User: The target is the non-heme iron oxygenase ferredoxin subunit from Maribrevibacterium harenarium: MLIVKIYRHFGKTIKGGYLSDWIPICPLADIPLVGAKRFDHKGESYAIFRQSETALFATSGYCTHQRVHLADGEFDGDIITCPKHQGSFAVKSGCALGAPVFKDLQTFAVKLEDGMVYVKLPL

The starting nanobody, numbered sequentially along its chain, is: QVQLQESGGGLVQPGGSLRLSCAASGSIFNINLMGWYRQAPGKQRELVAAISRRGLAVYADSVKGRFTISRDNAKNTVYLQMNSLKPEDTAVYYCTARDWLVKTVYWGQGTQVTVSS

The predicted pose of the binder on its target:
Amino acid sequence: MLIVKIYRHFGKTIKGGYLSDWIPICPLADIPLVGAKRFDHKGESYAIFRQSETALFATSGYCTHQRVHLADGEFDGDIITCPKHQGSFAVKSGCALGAPVFKDLQTFAVKLEDGMVYVKLPL
Amino acid sequence: QVQLQESGGGLVQPGGSLRLSCAASGSIFNINLMGWYRQAPGKQRELVAAISRRGLAVYADSVKGRFTISRDNAKNTVYLQMNSLKPEDTAVYYCTARDWLVKTVYWGQGTQVTVSS
Repeated sequence: MLIVKIYRHFGKTIKGGYLSDWIPICPLADIPLVGAKRFDHKGESYAIFRQSETALFATSGYCTHQRVHLADGEFDGDIITCPKHQGSFAVKSGCALGAPVFKDLQTFAVKLEDGMVYVKLPL
Repeated sequence: QVQLQESGGGLVQPGGSLRLSCAASGSIFNINLMGWYRQAPGKQRELVAAISRRGLAVYADSVKGRFTISRDNAKNTVYLQMNSLKPEDTAVYYCTARDWLVKTVYWGQGTQVTVSS
């Protein structure tokens, strides 16, 4: 019992983001259809994107080119375009789609449960 | 600063069809989502359909398979083809346009659709 507890805790706290949990973010209705919403957790900022009634994607919140928040950009349902320098990312994969952005966004798992949106975030 | 001009409403028999149009003018550079809401007497306004600039369409469950939204970006116009109309579709239909930059939703004046035998 004690050895197993210690091992599981060490495995969960190893750097690289292995320790994570589902964090309640907001009701689904708070996220505009074909739109985005900013959320913050433990000093970091994120974006959640609503493609359809139930299709949701989550990424790191800031553009990788400059510290401009992607939730303030133009979302077309698949692609988020940065509001300042027109860099674009696919929200499902986080993939940077060309200049001026070259570094991908980090993505996070999302689930919808009883009308509440959860994102799996590092502890 | 955005004007929405709706047309195409009217009276139709159950099972009939109508095509609504809505043209946007003014400060439209940042309009990324256009669509239709409707309001029946005594009910709250509800989404019917919306379409993004790149053509992604979403529909209310009550109209899926019967209504089709489309968009002509060169004309800044959105269309709602309404087929197999039912009395429950009777409402004022409002065109909407959303500006993603200033986060404003613009509304048309509304066009009446009446479905009755």

Reply: All structures and changes in binding described here are computed predictions rather than measurements.

User: The first step makes S52R and R54K in the binder's CDR2. S52 hydrogen-bonds to the backbone of target D76, R54 forms a salt bridge with D76, and both pack against it. Would the pair be worth keeping?

Reply: No, predicted binding declines sharply, and the variant has no reliable pose. Lysine preserves the charge at 54, so a long arginine crowding the serine's place is a plausible cause, though either substitution could contribute.

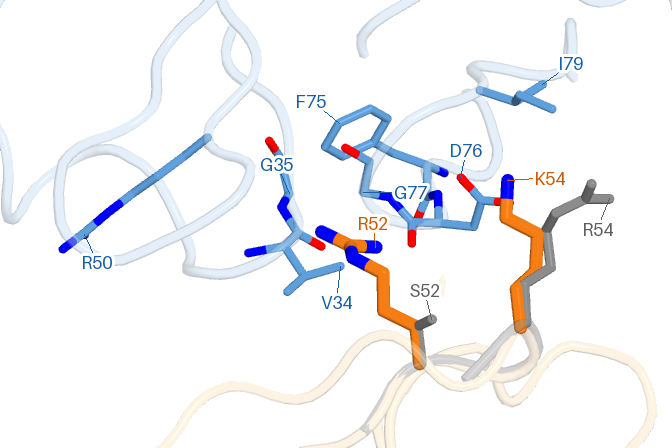
S52R and R54K overlaid on the reference pose near target D76 and G77, with old side chains gray, new ones orange and target residues blue. In every panel, a dashed line is a polar contact in that particular model; some don't hold up in repeat predictions, and the text doesn't count them.

User: Binder L33 in CDR1 packs on target V34, while R53 and CDR3's K103 form salt bridges with target E74 and D72. What verdict would you give L33R, R53A and K103E?

Reply: Unfavorable; predicted binding goes far down, with no clear placement on the target. The set removes two salt bridges and puts a charge beside a hydrophobic valine, and any of these could be costly.

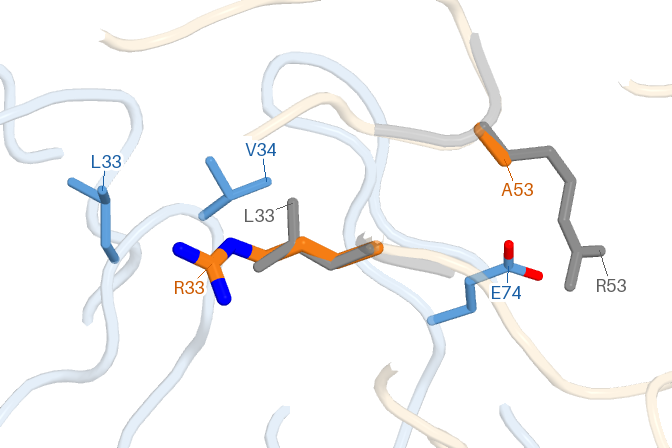
L33R and R53A on the reference pose, with target L33, V34 and E74.

User: L33Y with K103P replaces the same contacts to target V34 and D72. Is this variant predicted to bind weaker than the reference, or stronger?

Reply: Much weaker, the prediction says, and the new contacts are uncertain. Tyrosine may be too large for the leucine's place, while proline loses the charge and could distort CDR3.

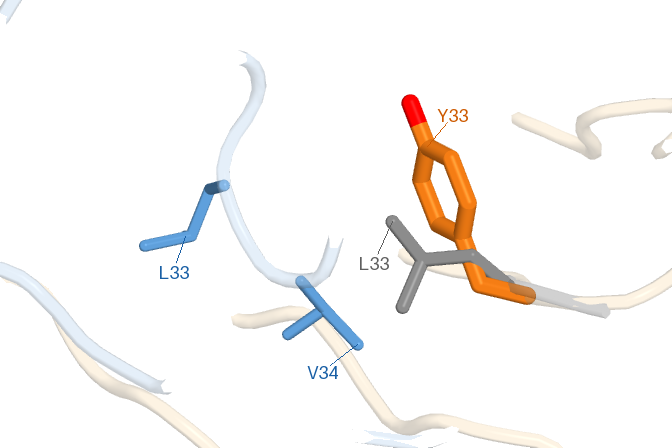
L33Y on the reference pose beside target L33 and V34.

User: Binder W100 in CDR3 lies against target D72, G73, E74 and P83, and R53 pairs with E74. What's the binding verdict on R53S with W100F?

Reply: Unfavorable: far weaker predicted binding, without a settled pose. Serine cannot supply the salt bridge and phenylalanine offers a smaller ring, so both may loosen the hold around target E74.

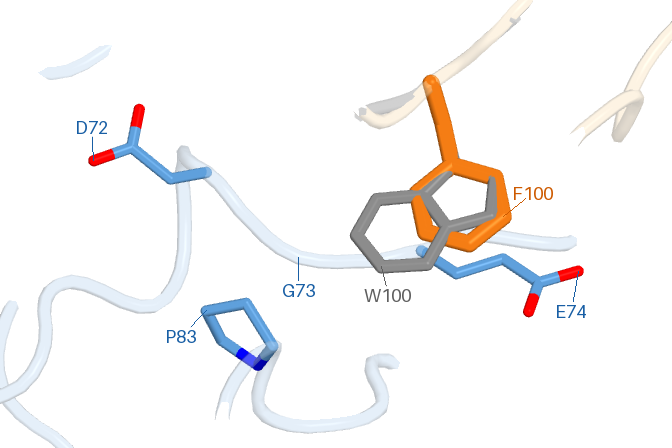
W100F on the reference pose among target D72, G73, E74 and P83.

User: Would R53Y with L56F be worth adopting? Besides R53's bridge to target E74, this changes CDR2's L56, which rests on target G77.

Reply: No, predicted binding declines, and the model cannot place the variant with confidence. Losing the charge opposite E74 is a likely cost, which leaves the phenylalanine's own effect unknown.

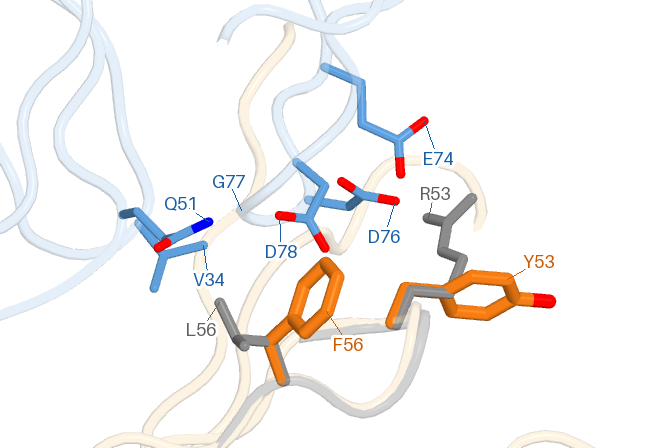
R53Y and L56F on the reference pose near target E74 and G77.

User: In CDR1, N32 packs on target E74 and hydrogen-bonds to the F75 backbone, and L33 touches target V34. CDR3's R98 hydrogen-bonds to the backbone of target L33 and V34. How do you judge N32M, L33Y and R98F?

Reply: Unfavorable; computed binding drops steeply and no dependable pose emerges. Methionine and phenylalanine side chains cannot donate hydrogen bonds, so two anchors to the target's backbone may be lost together.

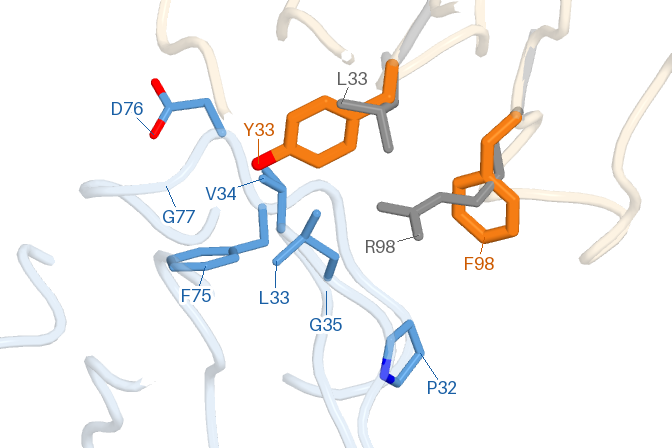
R98F and L33Y on the reference pose near target L33, V34 and G35.

User: Is R54S with L56W expected to bind weaker or stronger? R54 has the salt bridge to target D76, and L56 touches target G77.

Reply: Stronger, by prediction, and this becomes the reference. S54 still packs on D76, with a hydrogen bond in place of the salt bridge, while W56 covers target Q51 as well as G77. Glycine leaves the backbone exposed, which probably suits a flat ring, although the two effects are not separated.

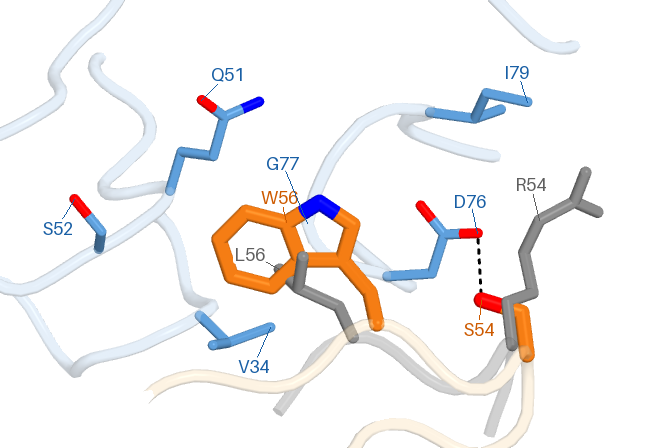
R54S and L56W with target Q51, D76 and G77.

User: What's the verdict on S52T, W56R and V58N, all in CDR2? Binder S52 holds the target D76 backbone, W56 covers target Q51 and G77, and V58 packs on target L33, V34 and S52.

Reply: Unfavorable: weaker predicted binding. T52 keeps the hydrogen bond and adds target V34, and R56 gains a salt bridge with target D78. However, N58 loses V34, and binder N32 and S54 stop packing on target E74 and D76. The new charge pair apparently does not repay the lost ring and packing.

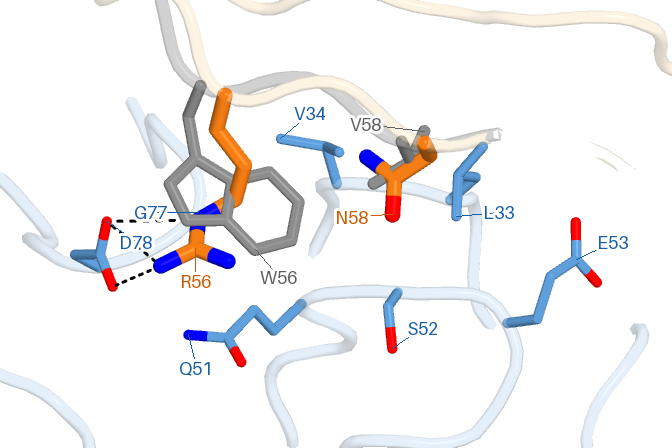
W56R and V58N with target L33, V34, Q51 and D78.

User: Would L33Y, S54F and R98K be worth keeping? Binder L33 touches target V34, S54 hydrogen-bonds to target D76, and R98 binds the backbone of target L33 and V34.

Reply: No, modelled binding falls a long way, leaving no trustworthy pose. Lysine may not reproduce arginine's spread of hydrogen bonds, phenylalanine makes a poor partner for aspartate, and the bulky tyrosine is again a suspect.

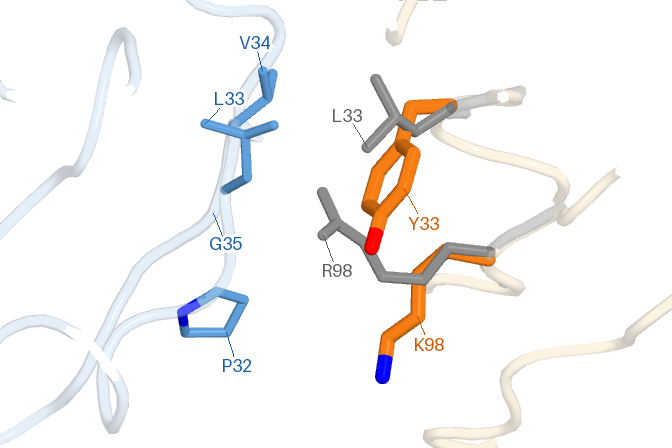
R98K and L33Y on the reference pose beside target P32, L33 and V34.

User: What verdict would you give I28V, S54R and V58T? CDR1's I28 has no lasting target contact, S54 bonds to target D76, and V58 lies on target L33, V34 and S52.

Reply: Favorable; predicted binding goes up, and all three enter the reference. V28 still makes no lasting contact, R54 only grazes target D76, I79 and T81, and T58 just brushes target V34, Q51 and S52. Elsewhere, binder N32 gains a hydrogen bond to target E74, and framework L47 meets target E53. The substituted residues' own contacts do not explain the gain; the binder may sit a little differently.

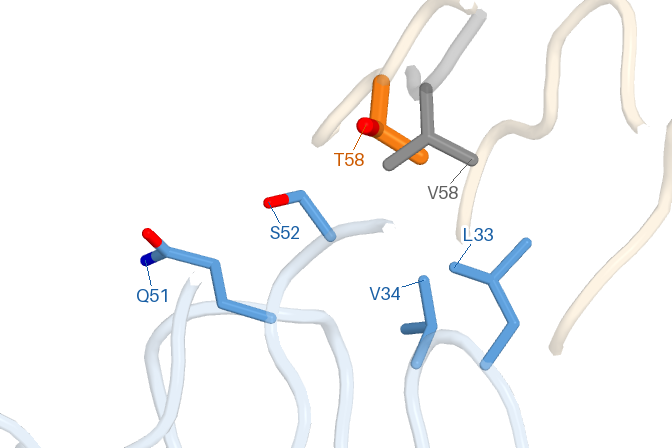
V58T beside target L33, V34, Q51 and S52.

User: Is the variant with N32R, S52N and W100F predicted to bind weaker or stronger? Binder N32 bonds to target E74 and the F75 backbone, S52 to the D76 backbone, and W100 packs on target G73, E74 and P83.

Reply: Far weaker, by prediction, and no convincing pose is found. Arginine and asparagine can form hydrogen bonds, but their extra length may spoil the geometry, and the smaller ring at 100 could add to the loss.

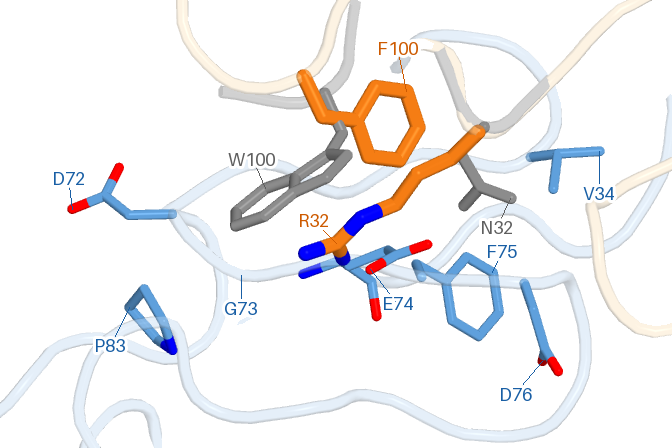
W100F and N32R on the reference pose near target G73, E74 and F75.

User: What's the verdict on N32I with R53V? Both original residues engage target E74, and N32 also holds the F75 backbone.

Reply: Unfavorable: much weaker predicted binding, with the pose in doubt. Two hydrophobic side chains would probably leave E74's carboxylate without its polar partners.

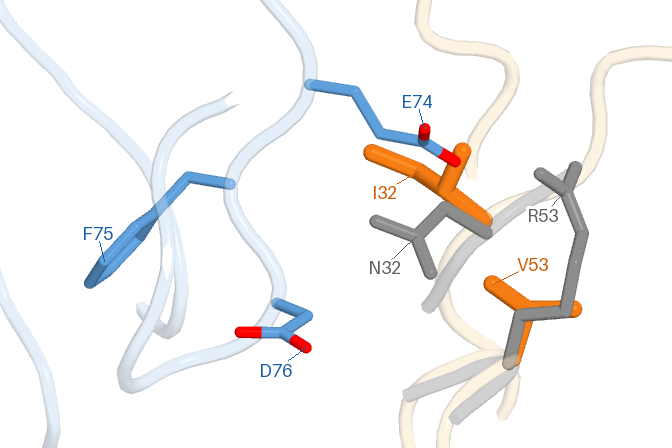
N32I and R53V with target E74, F75 and D76.

User: Binder S52 bonds to the target D76 backbone, and W56 now touches target V34, Q51 and G77. Would S52T with W56F be worth adopting?

Reply: Yes, predicted binding improves, making this the reference. T52 keeps the serine's contacts, F56 lies across target Q51, D76, G77 and D78, and binder R54 packs on D76 again. The smaller ring may fit this loop more closely. Both new residues appeared earlier in variants that fared worse, so their companions there may have been the problem.

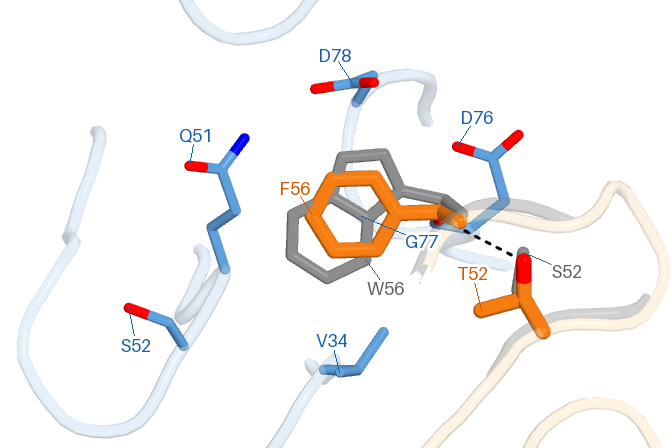
W56F and S52T with target Q51, D76, G77 and D78.

User: How do you judge T52S with F56N? T52 holds the target D76 backbone, and F56 spans target Q51 and D76 through D78.

Reply: Unfavorable; predicted binding goes far down and the placement is unresolved. Serine served at 52 in earlier references, so suspicion falls mainly on asparagine, which lacks the ring's broad nonpolar face.

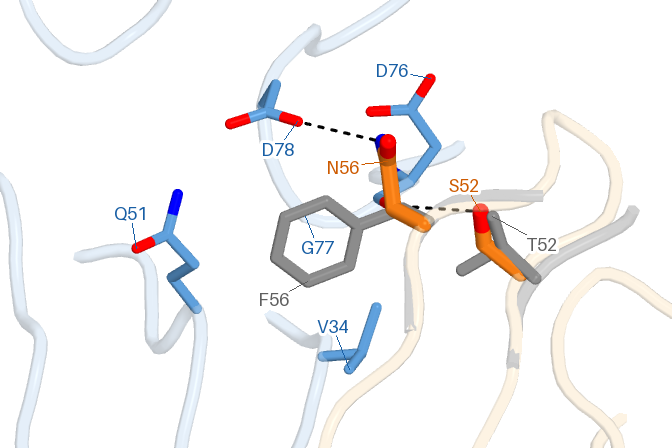
F56N and T52S with target Q51, D76, G77 and D78.

User: Is the variant with T52V, F56L and T58H expected to bind weaker or stronger? T52 and F56 sit on the target's D76 loop, while T58 lightly touches target V34, Q51 and S52.

Reply: Much weaker, as modelled, with no firm pose. Valine has threonine's shape but lacks its hydroxyl, which may cost the backbone hydrogen bond. Leucine was tolerated at the start but covered less, and histidine may crowd position 58.

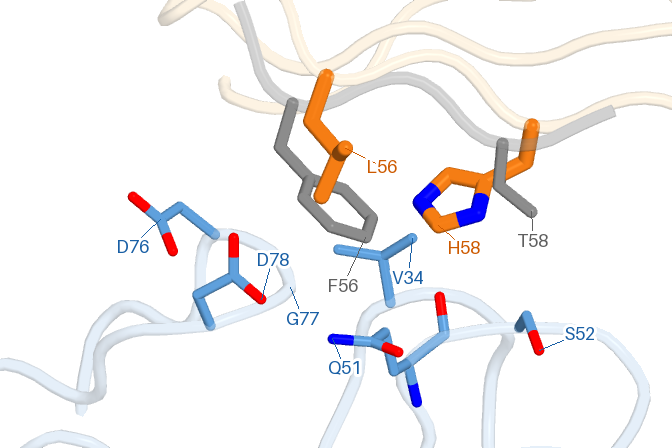
F56L and T58H with target V34, Q51 and G77.

User: What's the verdict on T52S with R53K? T52 bonds to the target D76 backbone, and R53 forms the salt bridge with target E74.

Reply: Unfavorable: far weaker predicted binding. Binder S52 retains threonine's contacts, but K53 makes no stable contact, and F56 comes off target D76. This points mainly to position 53, where charge alone seems insufficient and arginine's reach and forked tip may be needed.

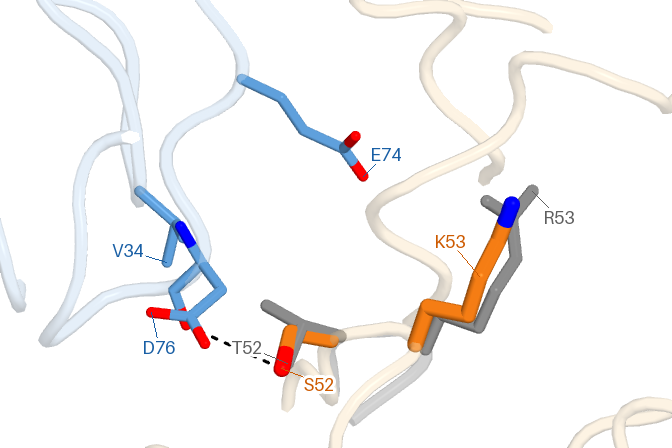
T52S and R53K with target V34, E74 and D76.

User: Would N32A with R98F be worth keeping? N32 bonds to target E74 and F75, and R98 to the backbone of target L33 and V34.

Reply: No, computed binding declines heavily, and the new contacts cannot be assigned. Neither replacement side chain can hydrogen-bond, which probably releases two parts of the interface at once.

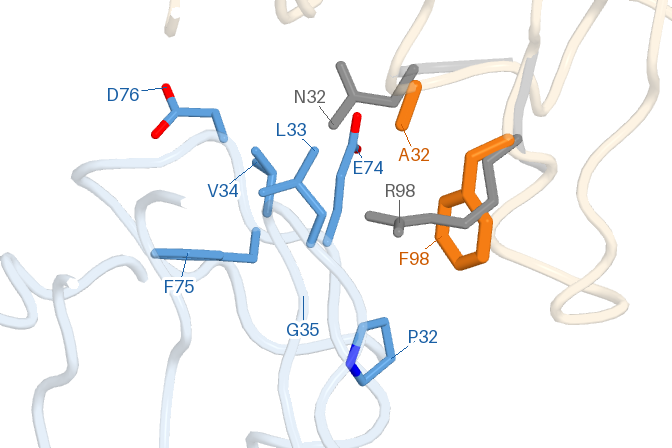
R98F and N32A on the reference pose near target L33, V34, E74 and F75.

User: Binder L33 packs on target V34, and R54 now forms a salt bridge with target D76. What verdict would you give L33K with R54S?

Reply: Unfavorable; predicted binding goes far down, without a credible pose. Serine at 54 belonged to an earlier improvement, so the likelier cause is lysine's charge against the hydrophobic V34.

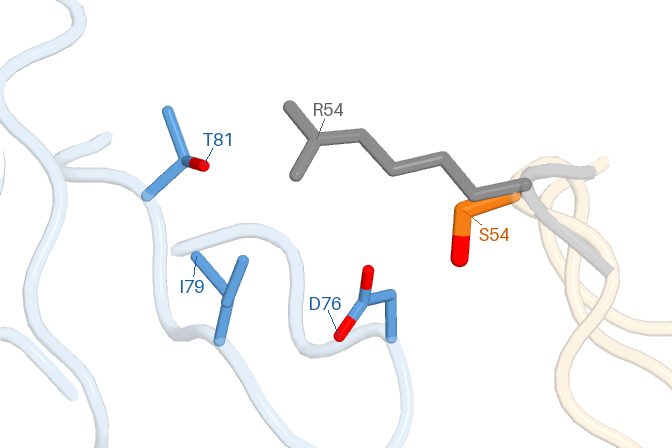
R54S on the reference pose beside target D76, I79 and T81.

User: Which design is best overall?

Reply: The reference from the S52T and W56F step, which has a confidently modelled interface and is predicted to bind far better than the start. Its net substitutions are I28V, S52T, L56F and V58T: QVQLQESGGGLVQPGGSLRLSCAASGSVFNINLMGWYRQAPGKQRELVAAITRRGFATYADSVKGRFTISRDNAKNTVYLQMNSLKPEDTAVYYCTARDWLVKTVYWGQGTQVTVSS

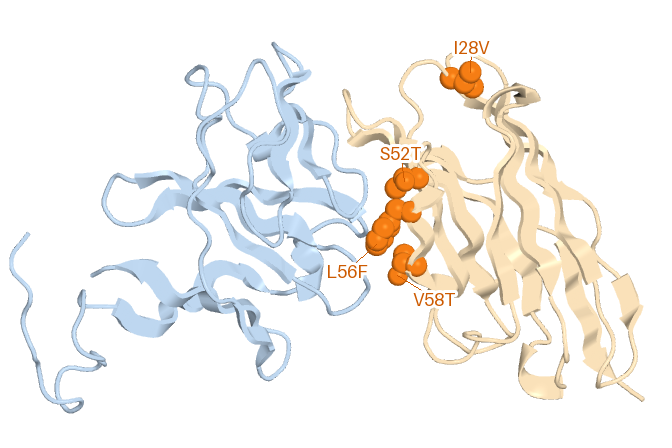
The whole final complex, with the target pale blue, the binder pale orange and side chains that differ from the start as orange spheres.

User: What does this target want from a binder?

Reply: The predictions favor precise polar partners along the target's acidic E74 to D78 loop. On the binder, that means asparagine at 32 for E74 and the F75 backbone, arginine at 53 for E74, and a small hydroxyl residue at 52 for the D76 backbone. Position 54 can meet D76 with arginine or, in at least one setting, serine.

They also favor aromatic cover, with phenylalanine at 56 over target Q51 and D76 through D78, and tryptophan at 100 over G73 and E74. Around target L33 and V34, they favor binder leucines at 33 and 47, arginine at 98 for the backbone, and a compact valine or threonine at 58.

They argue against charge or extra bulk at binder 33, nonpolar residues at 32 or 98, longer side chains at 52, a small polar residue at 56, and any tested replacement of R53, even lysine. Every step combines substitutions, so these preferences for individual positions remain inferences.